# Substitutions in an antibody against an archaeal SUI1 homolog

An arginine projected from a lysine-rich strand of the target, the archaeal protein translation factor SUI1 homolog, and the starting antibody Fv met it through both backbone and side chain. All structures and effects on binding described here were computed, not measured.

Target: MPEICPKCGLPKEICACDILDKEEVRKIKVYATKKRFRKLVTIIEGLDGERLEQTAKELKQKLACGGTVKDGVIILQGNHTQKMKAMLKAQNYPEESITVIYGLN

Starting design: VH: QVQLVQSGAEVKKPGASVKVSCKASGYTSSDRAIHWVRQAPGQGLEWMGYILEEYDIIKYNEKFRGKATMTSDTSASTAYMELSSLRSDDTAVYYCARRTNYVSALAYWGQGTTVTVSS VL: DIVMTQSPSTLSASVGDRVTITCKASQDISSFLAWYQQKPGKAPKLLISDANKLQSGVPSRFSGSGSGTEFTLTISSLQPDDFATYFCQQIYSDPYTFGQGTKLEIK

HC and LC mark the antibody's heavy and light chains, each numbered sequentially; residues without a chain label belong to the target. At the start, HC D56 held that arginine, R36, while HC E54 formed a salt bridge with K70 and the light chain gathered around K29.

## Trial 1: LC F32→Y

LC F32, in CDR-L1, rested against K27, K29 and T99. Versus the starting design, LC F32→Y was predicted to bind far worse. No reliable complex emerged. Tyrosine adds only a hydroxyl, so the site may have lacked room or a partner for that group.

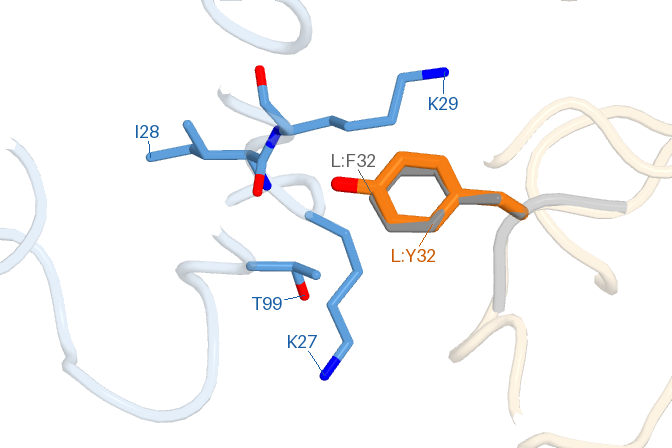
LC F32→Y is shown with the old side chain gray, the new one orange, and target K27, K29 and T99 blue. Each close-up shows one of several predicted models, with close polar atoms joined by dashes; the text goes by what most predictions agree on, which may be fewer bonds.

## Trial 2: LC D50→R

LC D50, in CDR-L2, only grazed R26. When arginine was introduced, the predicted verdict was severe impairment. The variant had no dependable placement, possibly because R26 and K27 repelled the new positive charge.

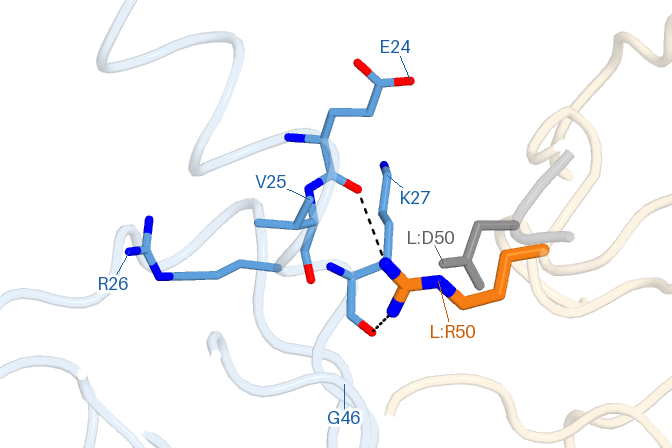
LC D50→R is shown with target E24, R26 and K27.

## Trial 3: LC F32→T

LC F32→T put a small polar residue in place of the ring lying on K27, K29 and T99. Predicted affinity was far lower than for the current lead, still the starting design. The binding geometry became uncertain; threonine was probably too short to cover this surface.

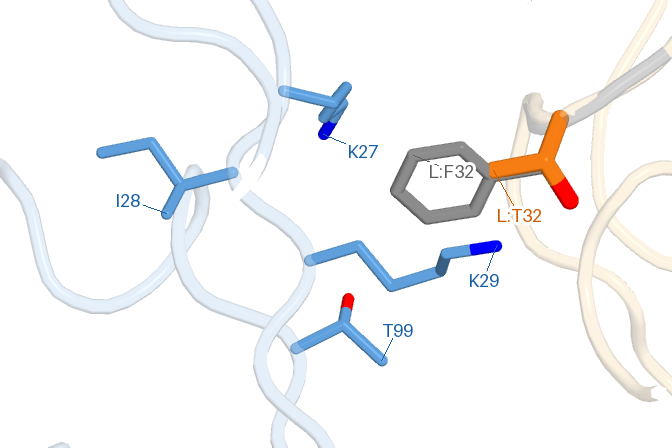
LC F32→T appears beside target K27, K29 and T99.

## Trial 4: LC D94→K

LC D94, in CDR-L3, brushed N105, the last residue of the target sequence. After LC D94→K, predicted affinity was higher, and the variant became the current lead.

The lysine hydrogen-bonded to Y31, lay against N105 and bonded to it through the backbone. Elsewhere, HC R32 gained a salt bridge with D71 and LC Y96 a hydrogen bond to K29, while HC K59 lost its bond to N105. Removing a negative charge near the target's terminal carboxylate may have let the loop settle closer.

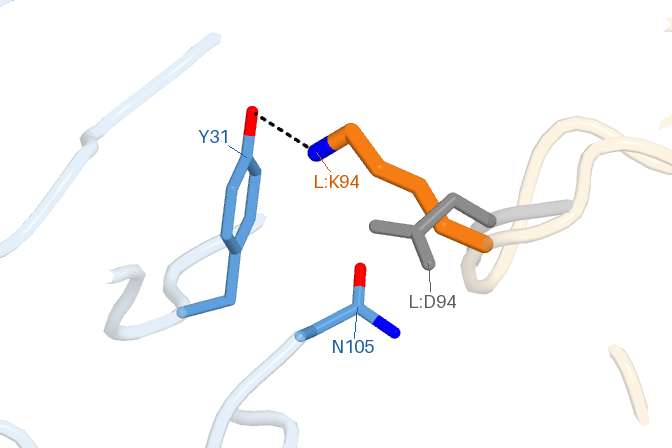
LC D94→K is shown with target Y31 and N105.

## Trial 5: LC Y96→D

LC Y96→D replaced the CDR-L3 tyrosine that hydrogen-bonded to K29. The result was modelled as a looser binder than the current lead. Aspartate made no lasting contact, probably for lack of reach. Although LC S93 gained a bond to N105, LC K94 lost its bond to Y31 and sat near the like charge of K29.

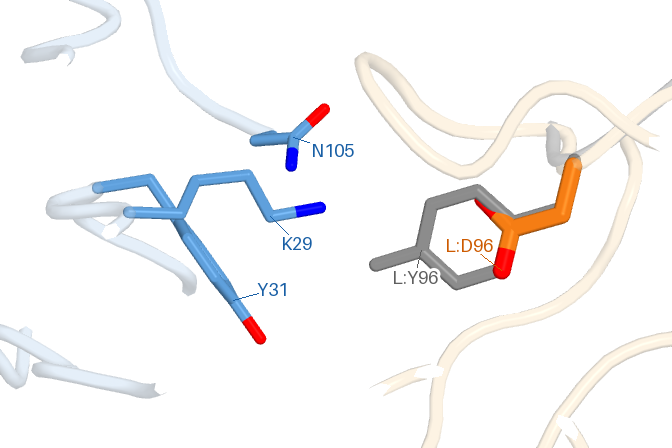
LC Y96→D appears with target K29, Y31 and N105.

## Trial 6: HC D31→G

HC D31, in CDR-H1, had no persistent target contact. With glycine there, computed affinity roughly matched that of the current lead, which was retained. Glycine skimmed K70 and D71. New contacts elsewhere with T33, G72 and R26 accompanied loss of the bond from HC S104 to E45. The aspartate apparently contributed little.

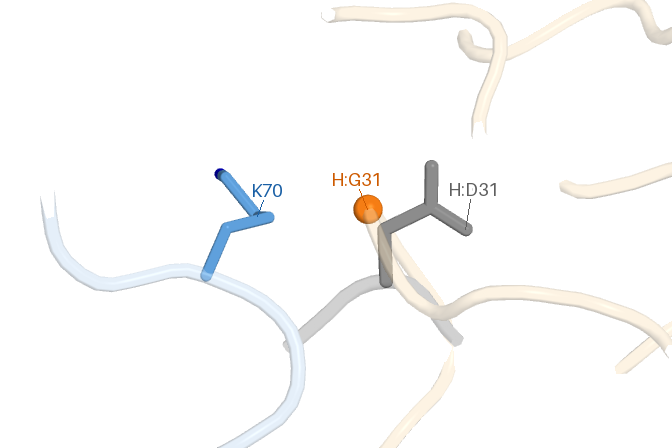
HC D31→G is shown beside target K70.

## Trial 7: LC F32→Q

LC F32→Q exchanged the ring on K27, K29 and T99 for a flexible amide. Versus the current lead, it was expected to bind far worse. No trustworthy arrangement was found, suggesting that length could not replace a flat, nonpolar face.

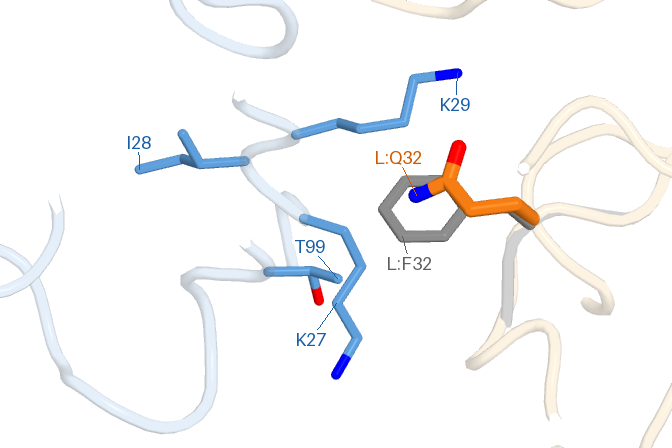
LC F32→Q appears with target K27, K29 and T99.

## Trial 8: LC F32→H

LC F32→H offered the same three target residues a smaller, more polar ring. With this substitution, the prediction was greatly impaired binding. The complex was poorly defined, so aromatic character alone seemed insufficient.

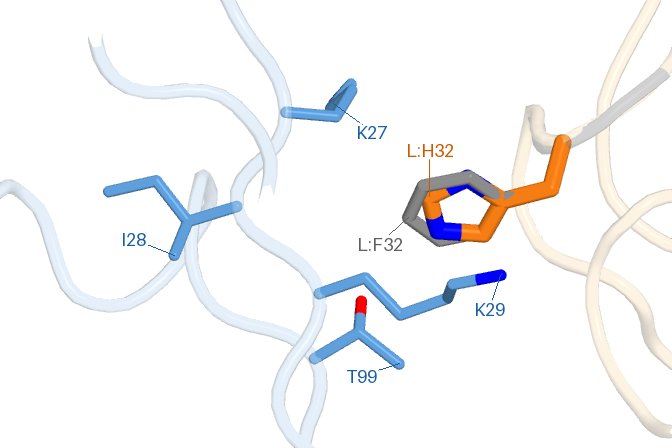
LC F32→H is shown with target K27, K29 and T99.

## Trial 9: HC I58→Q

HC I58, in CDR-H2, leaned on R36. The glutamine variant's predicted affinity was far below that of the current lead. It had no credible docking arrangement to inspect, but the loop may have needed nonpolar bulk here.

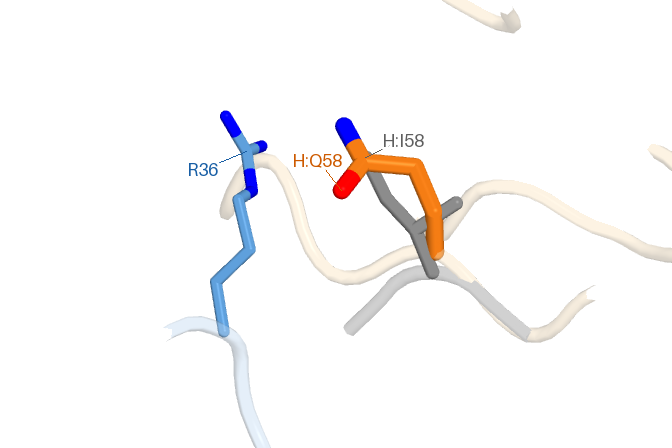
HC I58→Q appears beside target R36.

## Trial 10: LC Y92→R

LC Y92, in CDR-L3, covered I101 and made a backbone hydrogen bond to K29. After LC Y92→R, modelled affinity was much lower. The antibody could not be placed reliably. Arginine probably suited the hydrophobic I101 poorly and brought positive charge toward K29.

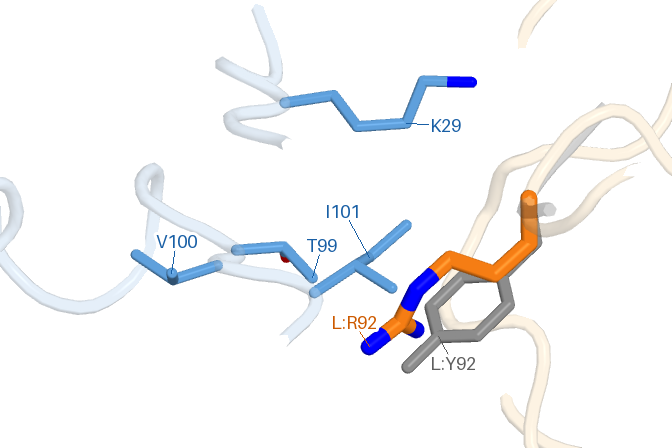
LC Y92→R is shown with target K29, T99 and I101.

## Trial 11: HC I58→Y

HC I58→Y put an aromatic residue where isoleucine had touched R36. The result was predicted to be a tighter binder and became the current lead, keeping LC K94.

Tyrosine itself held no steady contact. HC K59 gained a hydrogen bond to T33, but the salt bridges from HC R32 to D71 and HC E53 to R36 disappeared, as did HC I57's packing against K35. These contacts did not readily explain the gain.

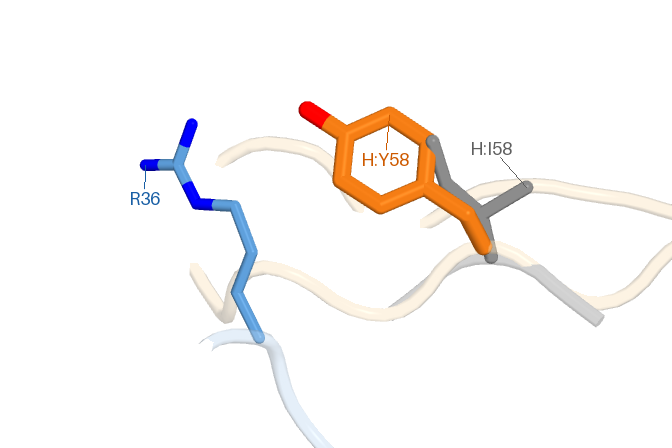
HC I58→Y is shown beside target R36.

## Trial 12: HC D56→Y

HC D56, in CDR-H2, nestled against K35 and R36, holding the latter by a salt bridge and a bond between backbones. With tyrosine there, computed affinity decreased sharply relative to the current lead. No convincing complex remained, plausibly because the bulky, neutral ring removed the charge pairing and disturbed the backbone fit.

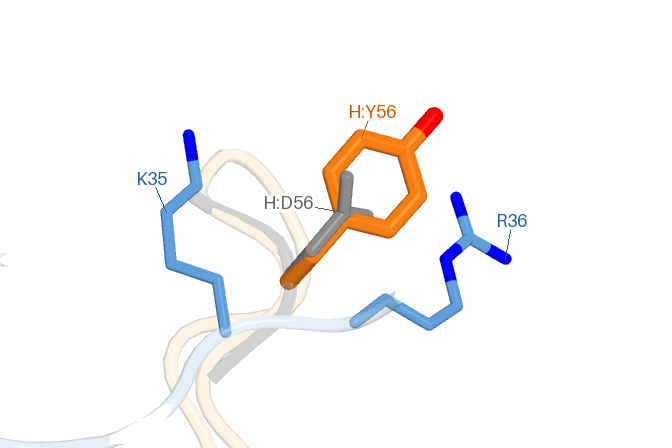
HC D56→Y appears with target K35 and R36.

## Trial 13: LC F32→D

LC F32→D placed a carboxylate where the ring had met K27, K29 and T99. Versus the current lead, it was predicted to bind far worse. Its position on the target was unresolved. These lysines apparently offered their hydrocarbon stems for packing, which an opposite charge could not replace.

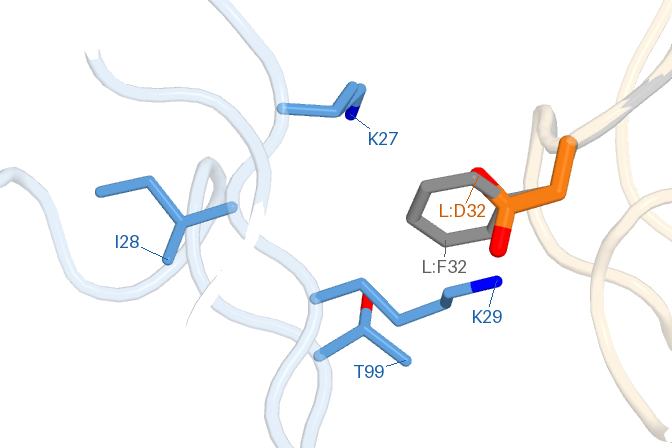
LC F32→D is shown with target K27, K29 and T99.

## Trial 14: LC K94→L

LC K94 bonded to Y31 and engaged N105. When leucine was introduced, predicted binding was essentially unchanged, and the current lead kept its lysine. Leucine preserved the N105 contacts but not the Y31 bond, while LC D50 gained a salt bridge with R26. The earlier benefit here therefore probably owed more to removing aspartate than to adding positive charge.

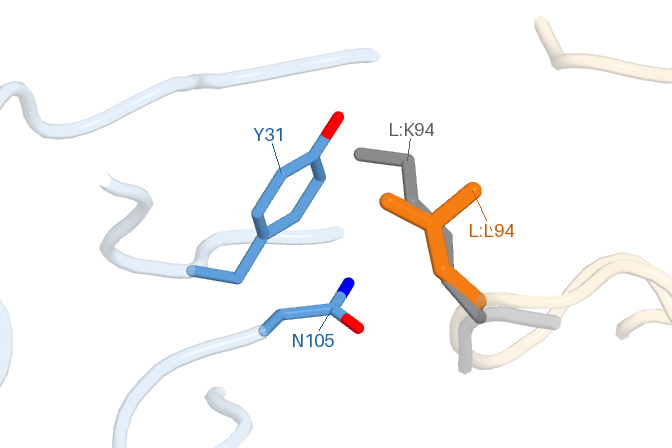
LC K94→L appears with target Y31 and N105.

## Trial 15: HC L52→K

HC L52, in CDR-H2, sat against D71. The lysine variant had lower predicted affinity than the current lead. Lysine only just reached V73; HC A33 and HC R99 lost their hydrogen bonds to D71, and HC Y55 left T68. Despite new salt bridges elsewhere to D71 and E45, HC E54 now lay near the like-charged D71. Leucine had probably helped seat this target loop.

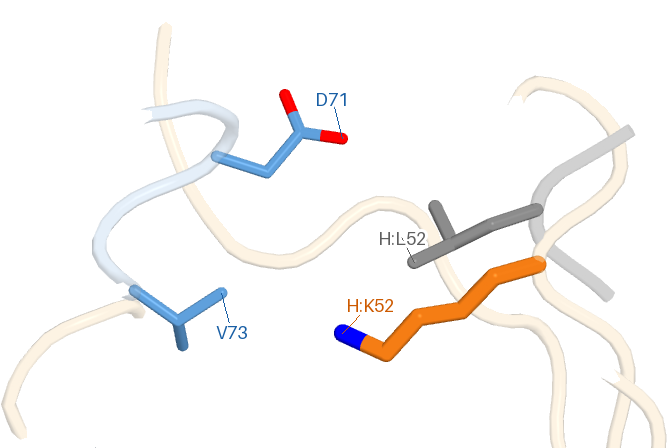
HC L52→K is shown with target D71 and V73.

## Trial 16: HC Y55→E

HC Y55, in CDR-H2, lay against T68 and K70. With glutamate there, predicted affinity increased, and the variant became the current lead.

Glutamate formed salt bridges with K35 and K70, made a backbone hydrogen bond to K35, and packed against K70 and I75. HC I57 gained contact with I75 and LC Y96 a bond to K29, while HC D56 left K35 and HC K59 lost its bond to T33. An acid between two lysines likely suited this patch better than a ring.

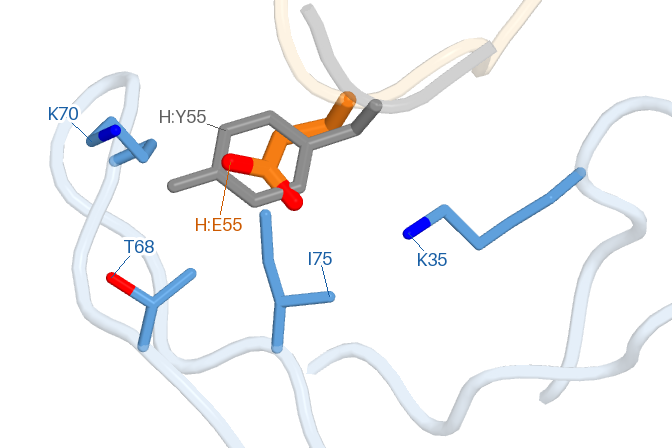
HC Y55→E appears with target K35, T68, K70 and I75.

## The resulting design

The best design combined LC D94→K, HC I58→Y and HC Y55→E. It was predicted to bind far better than the start, with a confidently modelled interface.

Final design: VH: QVQLVQSGAEVKKPGASVKVSCKASGYTSSDRAIHWVRQAPGQGLEWMGYILEEEDIYKYNEKFRGKATMTSDTSASTAYMELSSLRSDDTAVYYCARRTNYVSALAYWGQGTTVTVSS VL: DIVMTQSPSTLSASVGDRVTITCKASQDISSFLAWYQQKPGKAPKLLISDANKLQSGVPSRFSGSGSGTEFTLTISSLQPDDFATYFCQQIYSKPYTFGQGTKLEIK

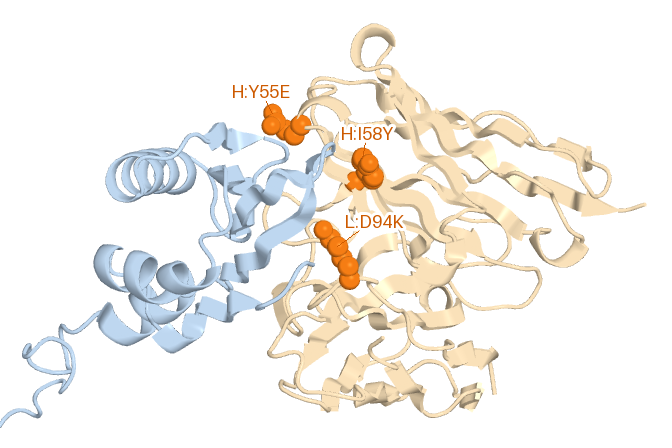
The whole final complex shows the target pale blue, the binder pale orange, and side chains differing from the start as orange spheres.

## What the target wanted from a binder

On the heavy chain, the predictions favored acids at HC 54, 55 and 56, facing K70, K35 and R36. Around them, they favored leucine at HC 52 against D71 and tyrosine at HC 58, which rested on R36 in the final complex. CDR-H3 added hydrogen bonds to E45, G46 and D71, although it was never varied.

On the light chain, they favored phenylalanine at LC 32 across K27, K29 and T99, tyrosine at LC 92 over I101, and tyrosine at LC 96 reaching K29. Lysine and leucine served about equally at LC 94.

The predictions disfavored every tested replacement of LC F32, aspartate at LC 94 or 96, tyrosine at HC 56, glutamine at HC 58, and positive charge at LC 50, LC 92 or HC 52. Overall, they favored acids where these could reach the target's charged tips, and nonpolar faces where its side chains offered a surface for packing.